The target is a TIGR02646 family protein from Spirosomataceae.

Target sequence: MRKVDKDLVQKPASLTLPELADLLKAIETDKNLINSDIYRGKIRNDDGTLHKEEVVEALEAIYNGKCAYCEDFTSTEIEHYRPKSRTMYFPKHGGYFWLCYEWSNLIPSCHGCNKSKSFEFPIKNQHVRLPDCYTDQVLDLEKCVARNTPLINEEPYLLHPEIDEPKEYLSFQIDEKKRGIALTGLDGSNKRGEETIRICNLNREELLRKRQEAVIFPILKHFKLAFSLLSKQTISKPQFIELIYAIFEDLEKEKHSNERPFTLLRKTIMESPQSFKSLITNQLPEAQQQFIQLSFESYFHSHF

Starting binder sequence: MEREPPREGEAFRLAFRNELGVARIFQRDGELRLTRRLRRPDDDDADALERILKELLAAAMDHPAFEEFYREMEAAA

In silico complex, binder last:
Amino acid sequence: MRKVDKDLVQKPASLTLPELADLLKAIETDKNLINSDIYRGKIRNDDGTLHKEEVVEALEAIYNGKCAYCEDFTSTEIEHYRPKSRTMYFPKHGGYFWLCYEWSNLIPSCHGCNKSKSFEFPIKNQHVRLPDCYTDQVLDLEKCVARNTPLINEEPYLLHPEIDEPKEYLSFQIDEKKRGIALTGLDGSNKRGEETIRICNLNREELLRKRQEAVIFPILKHFKLAFSLLSKQTISKPQFIELIYAIFEDLEKEKHSNERPFTLLRKTIMESPQSFKSLITNQLPEAQQQFIQLSFESYFHSHF
Amino acid sequence: MEREPPREGEAFRLAFRNELGVARIFQRDGELRLTRRLRRPDDDDADALERILKELLAAAMDHPAFEEFYREMEAAA
């Protein structure tokens, strides 16, 4: 999960149409009227073929084509952060149907995360109901924004990538069964990290492996190449140090690259010498671990 | 660079000094440590600091105390 700022992009015109007020009113009596063409932002050519999907395209631009929850580069769906049709723990709530076209409630999610999340939306306090979003008996769109009162006062356990800073709630470790890299909830996160991992199944075997393959293995391969060049005397010891530092500089740049998968993991690796040791150094050949760790500590202290 | 007496739990201790400060590399409980102290700590030029630390690491790799350590790293390559 990466923190995203939707305020850098204009809300799609499909979500601001004047007729939406009447459509939301109709949905109050029949939730089957919720229309995916609207919350996808479908626009058709004169011949009826699909021209574009304004909401889908805007979310892809903001999230760089990545899943909001797992950060993988897989096909995404429009996910309702607050579920539109029902809430798993409160069936009489009836879902957040009046939020079905709310921009802050729409995020891109891969099939695996969306399937696991389903209708789960656990909260600490009480679920907001439609009348709580009224002002003078009329739906107040400002009260429908996810970061605003009354919605923020529910204290949801699920992290929201546009509200929450994921580094405050989530970290990483090598999986206990050595199957890859696992997410962990940080101590004192009020269960929000742990619940987000559970709700979206963020430690499913596929993701453990993909984090290892996409992020860790390329790093280990670069160090292996550097040591091979040194061993063959193709490069000098000063040149080897320059190459090791160049690897660290590349990792520092990649942690800010929104075009890369798993940027939270990349940031976590580079956050401290302890994080680098636990995720990278401990996976190197034993004889190489101490020198690479010393080199990273030297690099880290020259930049921070 | 000079070899200093090992402290409790240290296998070896090296110090190297230049005009900008002193850095030490030591092995304690099987782990390498690097410490540094700048003579004028209000200088925050990261590029100058990086060059100093690279030169110290390269000089340490050539030191006889690192020779056994370096051979083990090469054998693992």
């Amino acid at each position: 999960m990466r923190k995203v700022d939707k305020d850098l992009v204009q809300k799609p015109a499909s979500l601001t149409l004047p007729e939406l007020a009447d459509l939301l009113k109709a949905i109050e009596t029949d939730k089957n009227l919720i229309n995916s063409d609207i919350y996808r932002g479908k626009i058709r050519n004169d011949d009826g073929t699909l021209h574009k999907e304004e909401v889908v395209e805007a979310l892809e631009a903001i999230y760089n084509g990545k899943c909001a929850y797992c950060e993988d580069f897989t096909s995404t769906e429009i996910e309702h952060y607050r579920p539109k049709s029902r809430t798993m723990y409160f069936p009489k709530h009836g879902g957040y149907f009046w939020l079905c076209y709310e921009w802050s409630n729409l995020i891109p999610s891969c099939h695996g995360c969306n399937k696991s999340k389903s209708f789960e939306f656990p909260i600490k306090n009480q679920h907001v109901r439609l009348p709580d979003c009224y002002t003078d008996q009329v739906l107040d769109l400002e009260k429908c924004v996810a970061r605003n009162t009354p919605l923020i006062n529910e204290e949801p356990y699920l992290l929201h990538p546009e509200i929450d800073e994921p580094k405050e709630y989530l970290s990483f470790q090598i999986d206990e069964k050595k199957r890859g890299i696992a997410l962990t909830g940080l101590d004192g996160s009020n269960k929000r990290g742990e619940e987000t991992i559970r709700i979206c199944n963020l430690n499913r075997e596929e993701l453990l492996r993909k984090r290892q393959e996409a992020v860790i293995f390329p790093i280990l391969k670069h160090f292996k190449l550097a040591f091979s060049l040194l061993s063959k005397q193709t490069i000098s010891k000063p040149q080897f140090i320059e190459l090791i530092y160049a690897i660290f500089e590349d990792l520092e740049k990649e942690k800010h690259s929104n075009e890369r998968p798993f940027t939270l993991l990349r940031k976590t690796i580079m956050e401290s010498p302890q994080s680098f040791k636990s995720l990278i150094t401990n996976q190197l050949p034993e004889a190489q671990q101490q020198f690479i760790q010393l080199s990273f500590e030297s690099y880290f202290h020259s930049h921070f | 660079m000079e070899r200093e007496p090992p402290r409790e739990g240290e296998a070896f201790r090296l110090a190297f000094r230049n005009e900008l400060g002193v850095a030490r590399i030591f092995q304690r409980d099987g782990e390498l440590r690097l410490t540094r102290r700048l003579r004028r700590p209000d200088d925050d030029d990261a590029d100058a600091l990086e060059r100093i630390l690279k030169e110290l690491l390269a000089a340490a790799m050539d030191h006889p105390a690192f020779e056994e350590f370096y051979r083990e790293m090469e054998a693992a390559a």

All structures here are predicted, and every effect on binding is a computational judgment drawn from how the modelled interface scores, not a measurement.

## Mutant 1: Ala76Val

Ala76Val, in the second helix of the binder, leaves computed binding about where it is in the starting design, which serves as the first parent. Neither sequence can be placed on the target with confidence, so no contact can be assigned to the larger, branched side chain. The mutation is not kept.

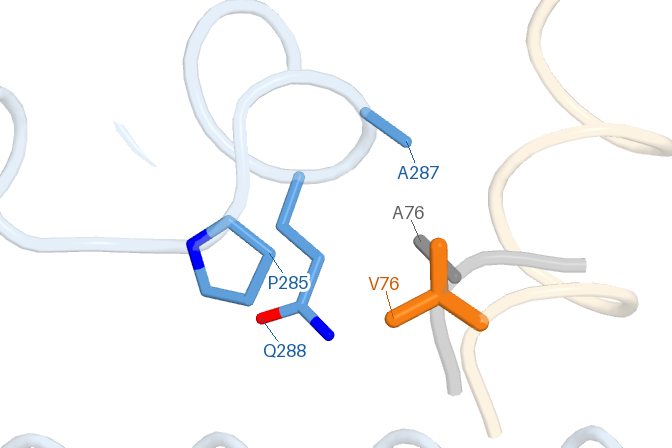
Ala76Val near target Pro285, Ala287 and Gln288, with the old side chain in gray, the new one in orange and target residues in blue. The close-ups each come from a single predicted structure, whose polar contacts are dashed; the text goes by what most predictions agree on, which may be fewer bonds.

## Mutant 2: Ala77Leu

Ala77Leu enlarges the binder's last residue and is computed to be neutral. Leucine offers more hydrophobic surface than alanine, but the binding mode remains unresolved, and the parent is retained.

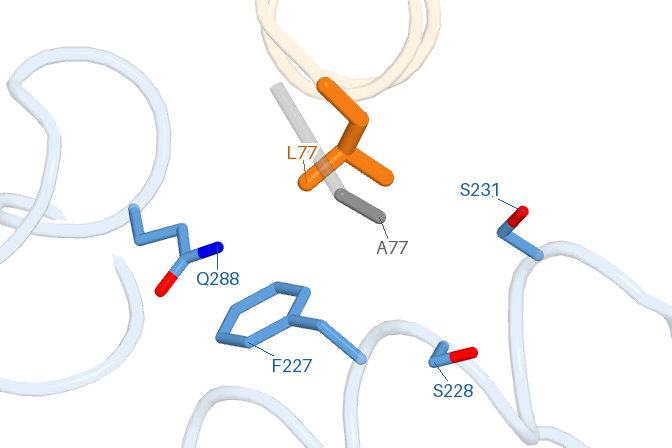
Ala77Leu with target Phe227, Ser228, Ser231 and Gln288.

## Mutant 3: Leu34Met/Asp62Ile/Met73Trp

The triple mutant Leu34Met/Asp62Ile/Met73Trp is inferior by the score. It puts a more flexible side chain in the binder's third strand, removes a charge from the first helix and adds a bulky ring to the second. With no reliable complex before or after, contacts cannot explain the decline, nor can one mutation be singled out. All three are discarded.

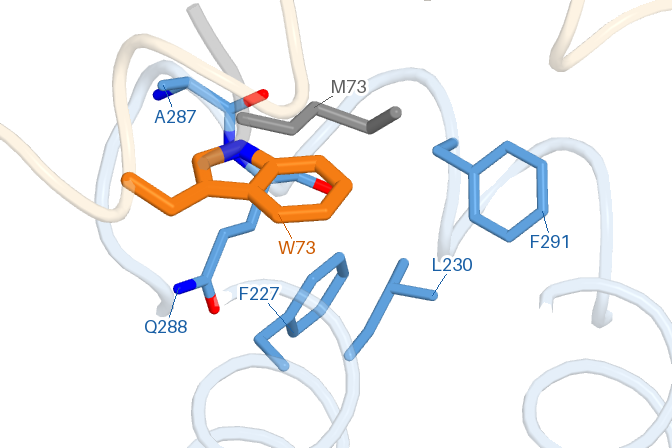
Met73Trp with target Phe227, Leu230, Ala287, Gln288 and Phe291.

## Mutant 4: Ala46Leu

With Ala46Leu in the first helix, computed binding is essentially unchanged. The extra hydrophobic bulk does not settle the binder into a defined position on the target, and alanine stays.

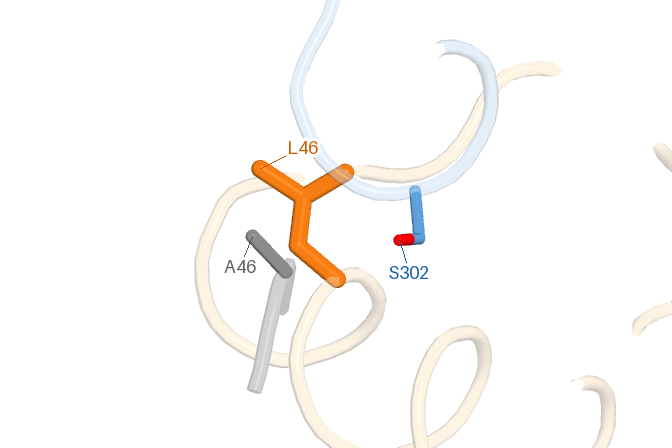
Ala46Leu beside target Ser302.

## Mutant 5: Glu31Leu

Glu31Leu is level with the parent by the score. It exchanges an acidic side chain in the third strand for a nonpolar one, yet the placement of the binder is still uncertain. The starting design remains the parent.

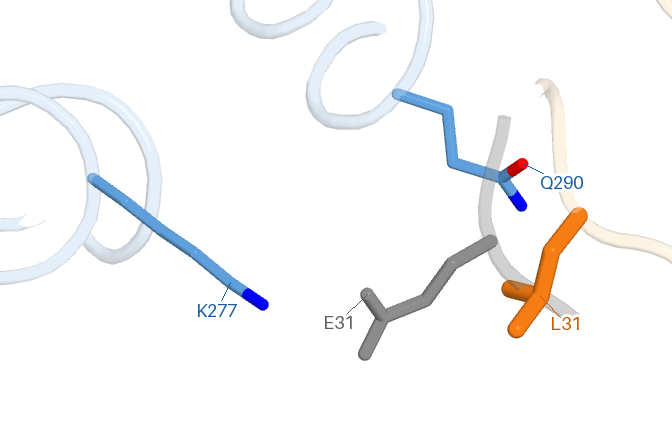
Glu31Leu with target Lys277 and Gln290.

## Mutant 6: Leu57His

Computed binding goes down with Leu57His, in the first helix. A polar imidazole may be a poor substitute for an aliphatic side chain here, although neither design yields a trustworthy complex in which to check this. Leucine is retained.

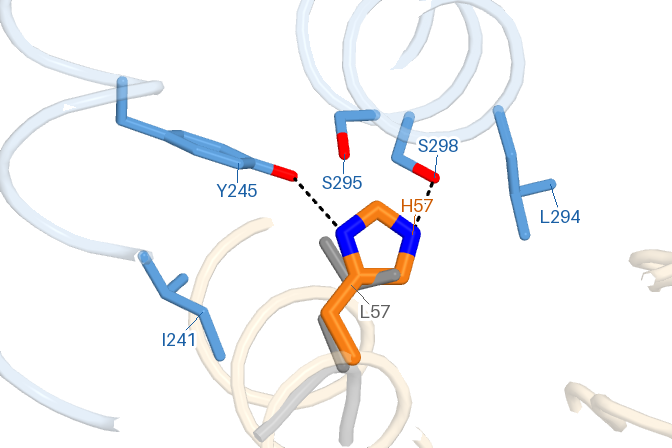
Leu57His with target Ile241, Tyr245, Leu294, Ser295 and Ser298.

## Mutant 7: Glu72Ala

Glu72Ala, in the second helix, is computed to be favorable. The binder now takes up a well-defined position on the target, which the parent lacks. Ala72 itself only grazes target Ala287, so its own packing hardly accounts for the gain. More plausibly, the mutation removes a carboxylate that is poorly accommodated at the edge of the interface, or alanine steadies the helix. This mutant becomes the parent.

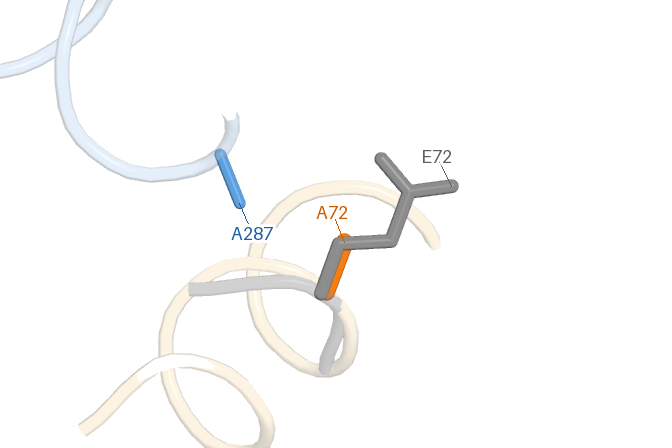
Glu72Ala beside target Ala287.

## Mutant 8: Tyr70Phe

Tyr70Phe makes no appreciable difference to computed binding. In the parent, this second-helix tyrosine lies against target Leu230 and Lys237, whereas the phenylalanine meets target Phe291. The hydroxyl thus appears dispensable, with one set of packing partners perhaps compensating for the other. The parent keeps Tyr70.

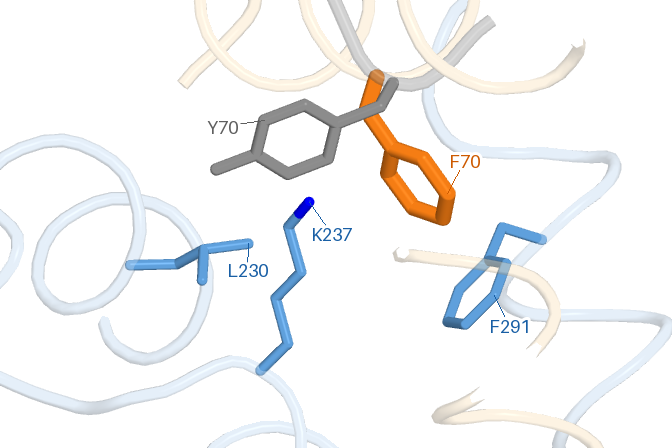
Tyr70Phe with target Leu230, Lys237 and Phe291.

## Mutant 9: Lys54Arg

Lys54Arg is far inferior by the score. From the first helix, the parent's lysine rests against target Ile241, Glu242 and Tyr245 and forms a salt bridge with Glu242. With arginine, the binder can no longer be placed reliably. Since the positive charge is preserved, shape is the likely difficulty: the broad guanidinium group may not fit where a slender lysine both packs and pairs. The mutation is rejected.

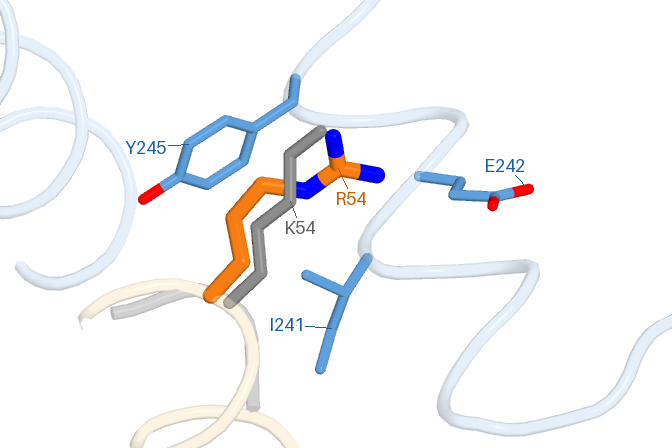
Lys54Arg with target Ile241, Glu242 and Tyr245.

## Mutant 10: Pro41Phe/Asp42Ser/Leu49Val

Computed binding goes up with Pro41Phe/Asp42Ser/Leu49Val. Binder loop positions 41 and 42 make no persistent contact with the target before or after, and Val49, in the first helix, sits against target Ser302 as the leucine does. The new contact appears elsewhere, between binder Met73 and target Gln288. This suggests an indirect adjustment in how the binder sits, though it cannot be credited to any single mutation. All three pass into the new parent.

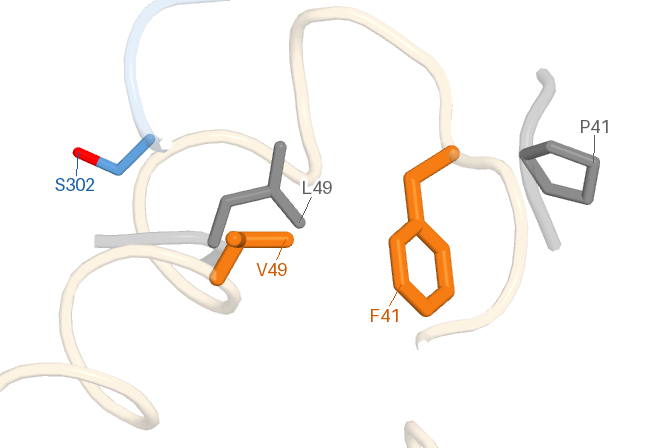
Leu49Val and Pro41Phe with target Ser302.

## Mutant 11: Leu53Val/Phe66Ile/Ala72Glu

Leu53Val/Phe66Ile/Ala72Glu is computed to be strongly unfavorable. In the parent, Leu53 contacts target Ser298 and Ser302, Phe66 contacts target Phe291, and Ala72 brushes target Ala287. The mutant has no dependable binding mode. Smaller, beta-branched residues may weaken both the packing and the two helices, and the return of Glu72 undoes an earlier gain. These effects cannot be separated, and the set is dropped.

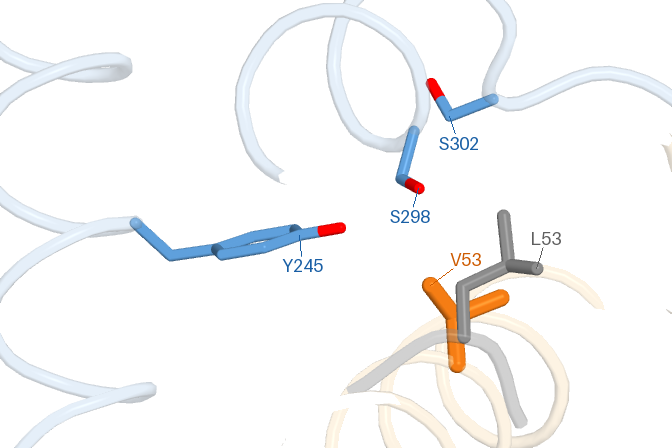
Leu53Val with target Tyr245, Ser298 and Ser302.

## Mutant 12: Leu53Phe

Leu53Phe, in the first helix, is superior by the score. The phenylalanine keeps the leucine's contact with target Ser298 and reaches His301 in place of Ser302. Meanwhile binder Phe41 settles against target Ser302, and binder Ala58 loses touch with target Pro238. The two aromatic rings may cover this stretch of target helix well enough to outweigh that loss. The mutation is carried forward.

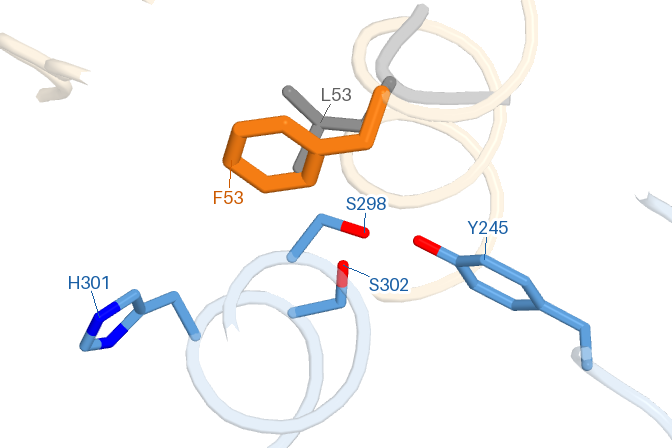
Leu53Phe with target Tyr245, Ser298, His301 and Ser302.

## Mutant 13: Ala77Tyr

With Ala77Tyr, computed binding goes down sharply. The terminal alanine touches target Phe227. Tyrosine keeps that contact, extends to target Lys224 and Gln288, and hydrogen bonds to Gln288, while binder Ala76 loses its own contact with that glutamine. The added contacts do not explain the result, although the large ring may disturb the seating of the helix end. The parent keeps Ala77.

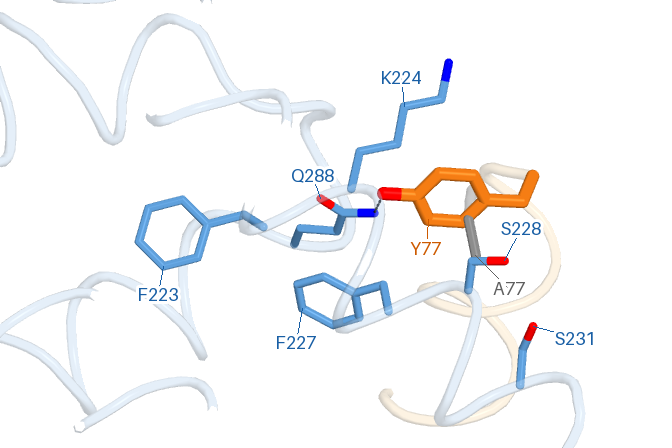
Ala77Tyr with target Phe223, Lys224, Phe227, Ser228, Ser231 and Gln288.

## Mutant 14: Ala76Met

Ala76Met is computed to be unfavorable. Alanine lies against target Gln288, whereas methionine meets Pro285 in a target loop. Binder Met73 loses its contacts with target Gln288 and Phe291, and binder Ala77 parts from target Phe227. The longer side chain seems to displace the end of the second helix, a cost that a new contact between binder Glu50 and target Ser302 apparently does not repay. The mutation is not adopted.

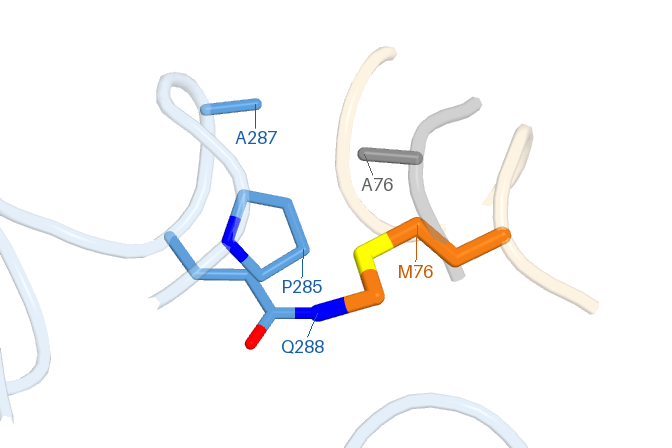
Ala76Met with target Pro285, Ala287 and Gln288.

## Mutant 15: Glu74Leu

Glu74Leu, in the second helix, sends computed binding up. Glutamate contacts only target Ser231, while leucine also engages Leu230. Nearby, binder Met73 gains a backbone hydrogen bond with target Gln288, and binder Ala76 comes against target Pro285. A nonpolar side chain probably suits the surface around Leu230 better than a carboxylate and lets the helix sit more closely. This mutant becomes the parent.

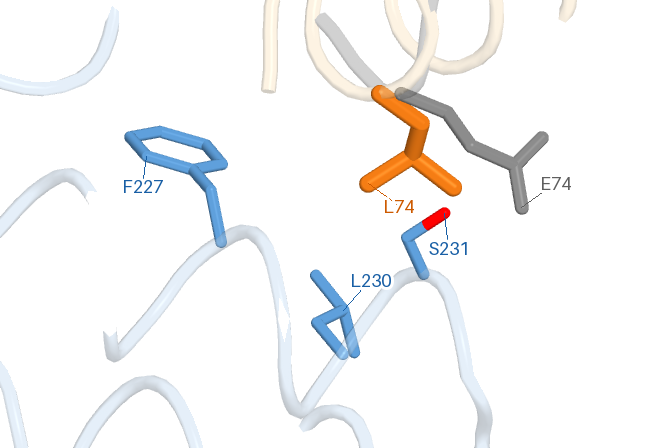
Glu74Leu with target Phe227, Leu230 and Ser231.

## Mutant 16: Leu14Ile

Leu14Ile is comparable to the parent by the score. Neither isomer at this first-strand position contacts the target consistently, and a new contact between binder Leu57 and target Leu294 brings no evident benefit. The parent is retained.

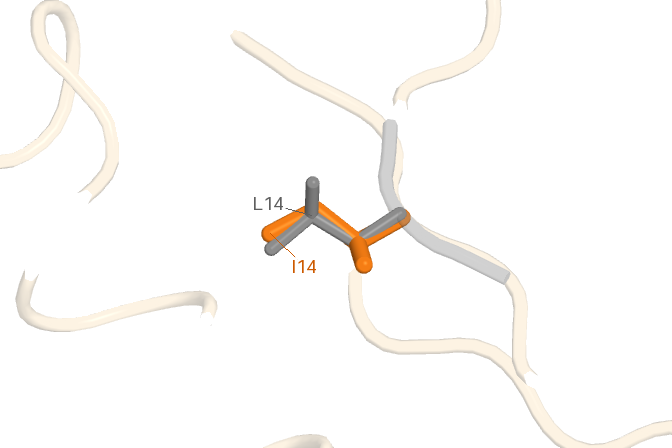
Leu14Ile, with no target residue near enough to be drawn.

## The final design and the target's preferences

The best design is mutant 15, which carries Pro41Phe/Asp42Ser/Leu49Val/Leu53Phe/Glu72Ala/Glu74Leu. It is far superior to the starting design by the score, and its interface is predicted with confidence.

Final binder sequence: MEREPPREGEAFRLAFRNELGVARIFQRDGELRLTRRLRRFSDDDADAVERIFKELLAAAMDHPAFEEFYRAMLAAA

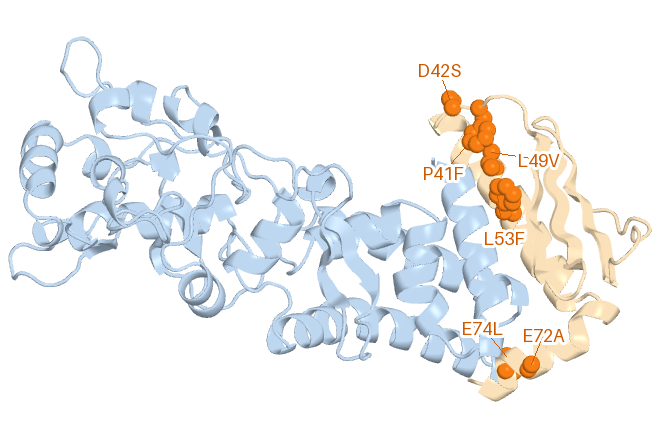
The final complex, with the target in pale blue, the binder in pale orange and the side chains that differ from the start as orange spheres.

The predictions favor a binder that lays a broad nonpolar face across the target's helices. At its center, binder Leu57 and Met61 contact target Ile241 and Phe291, and binder Leu32, Phe66 and Met73 also converge on Phe291. From the binder's strands, Ile25, Leu32 and Leu34 cover target Leu294. Backbone hydrogen bonds link binder Gly30 and Leu32 to target Gln290, binder Arg36 and Glu50 hydrogen bond to target His301 and His303, respectively, and binder Asp62 pairs with target Lys237. Most of these roles rest on the modelled structure alone.

Single mutations give firmer guidance. On the binder, the predictions favor lysine at 54, opposite target Glu242, phenylalanine over leucine at 53, against target Ser298, and leucine over glutamate at 74, beside target Leu230. Position 70 accepts either tyrosine or phenylalanine, and alanine suits 72, 76 and 77.

The predictions disfavor glutamate at 72, arginine at 54 and, at least in the starting background, histidine at 57. Bulk at the binder's C-terminal end also calls for caution. Valine at 76 and leucine at 77 are neutral in a design with no defined binding mode, but once the interface forms, methionine at 76 and especially tyrosine at 77 lower computed binding.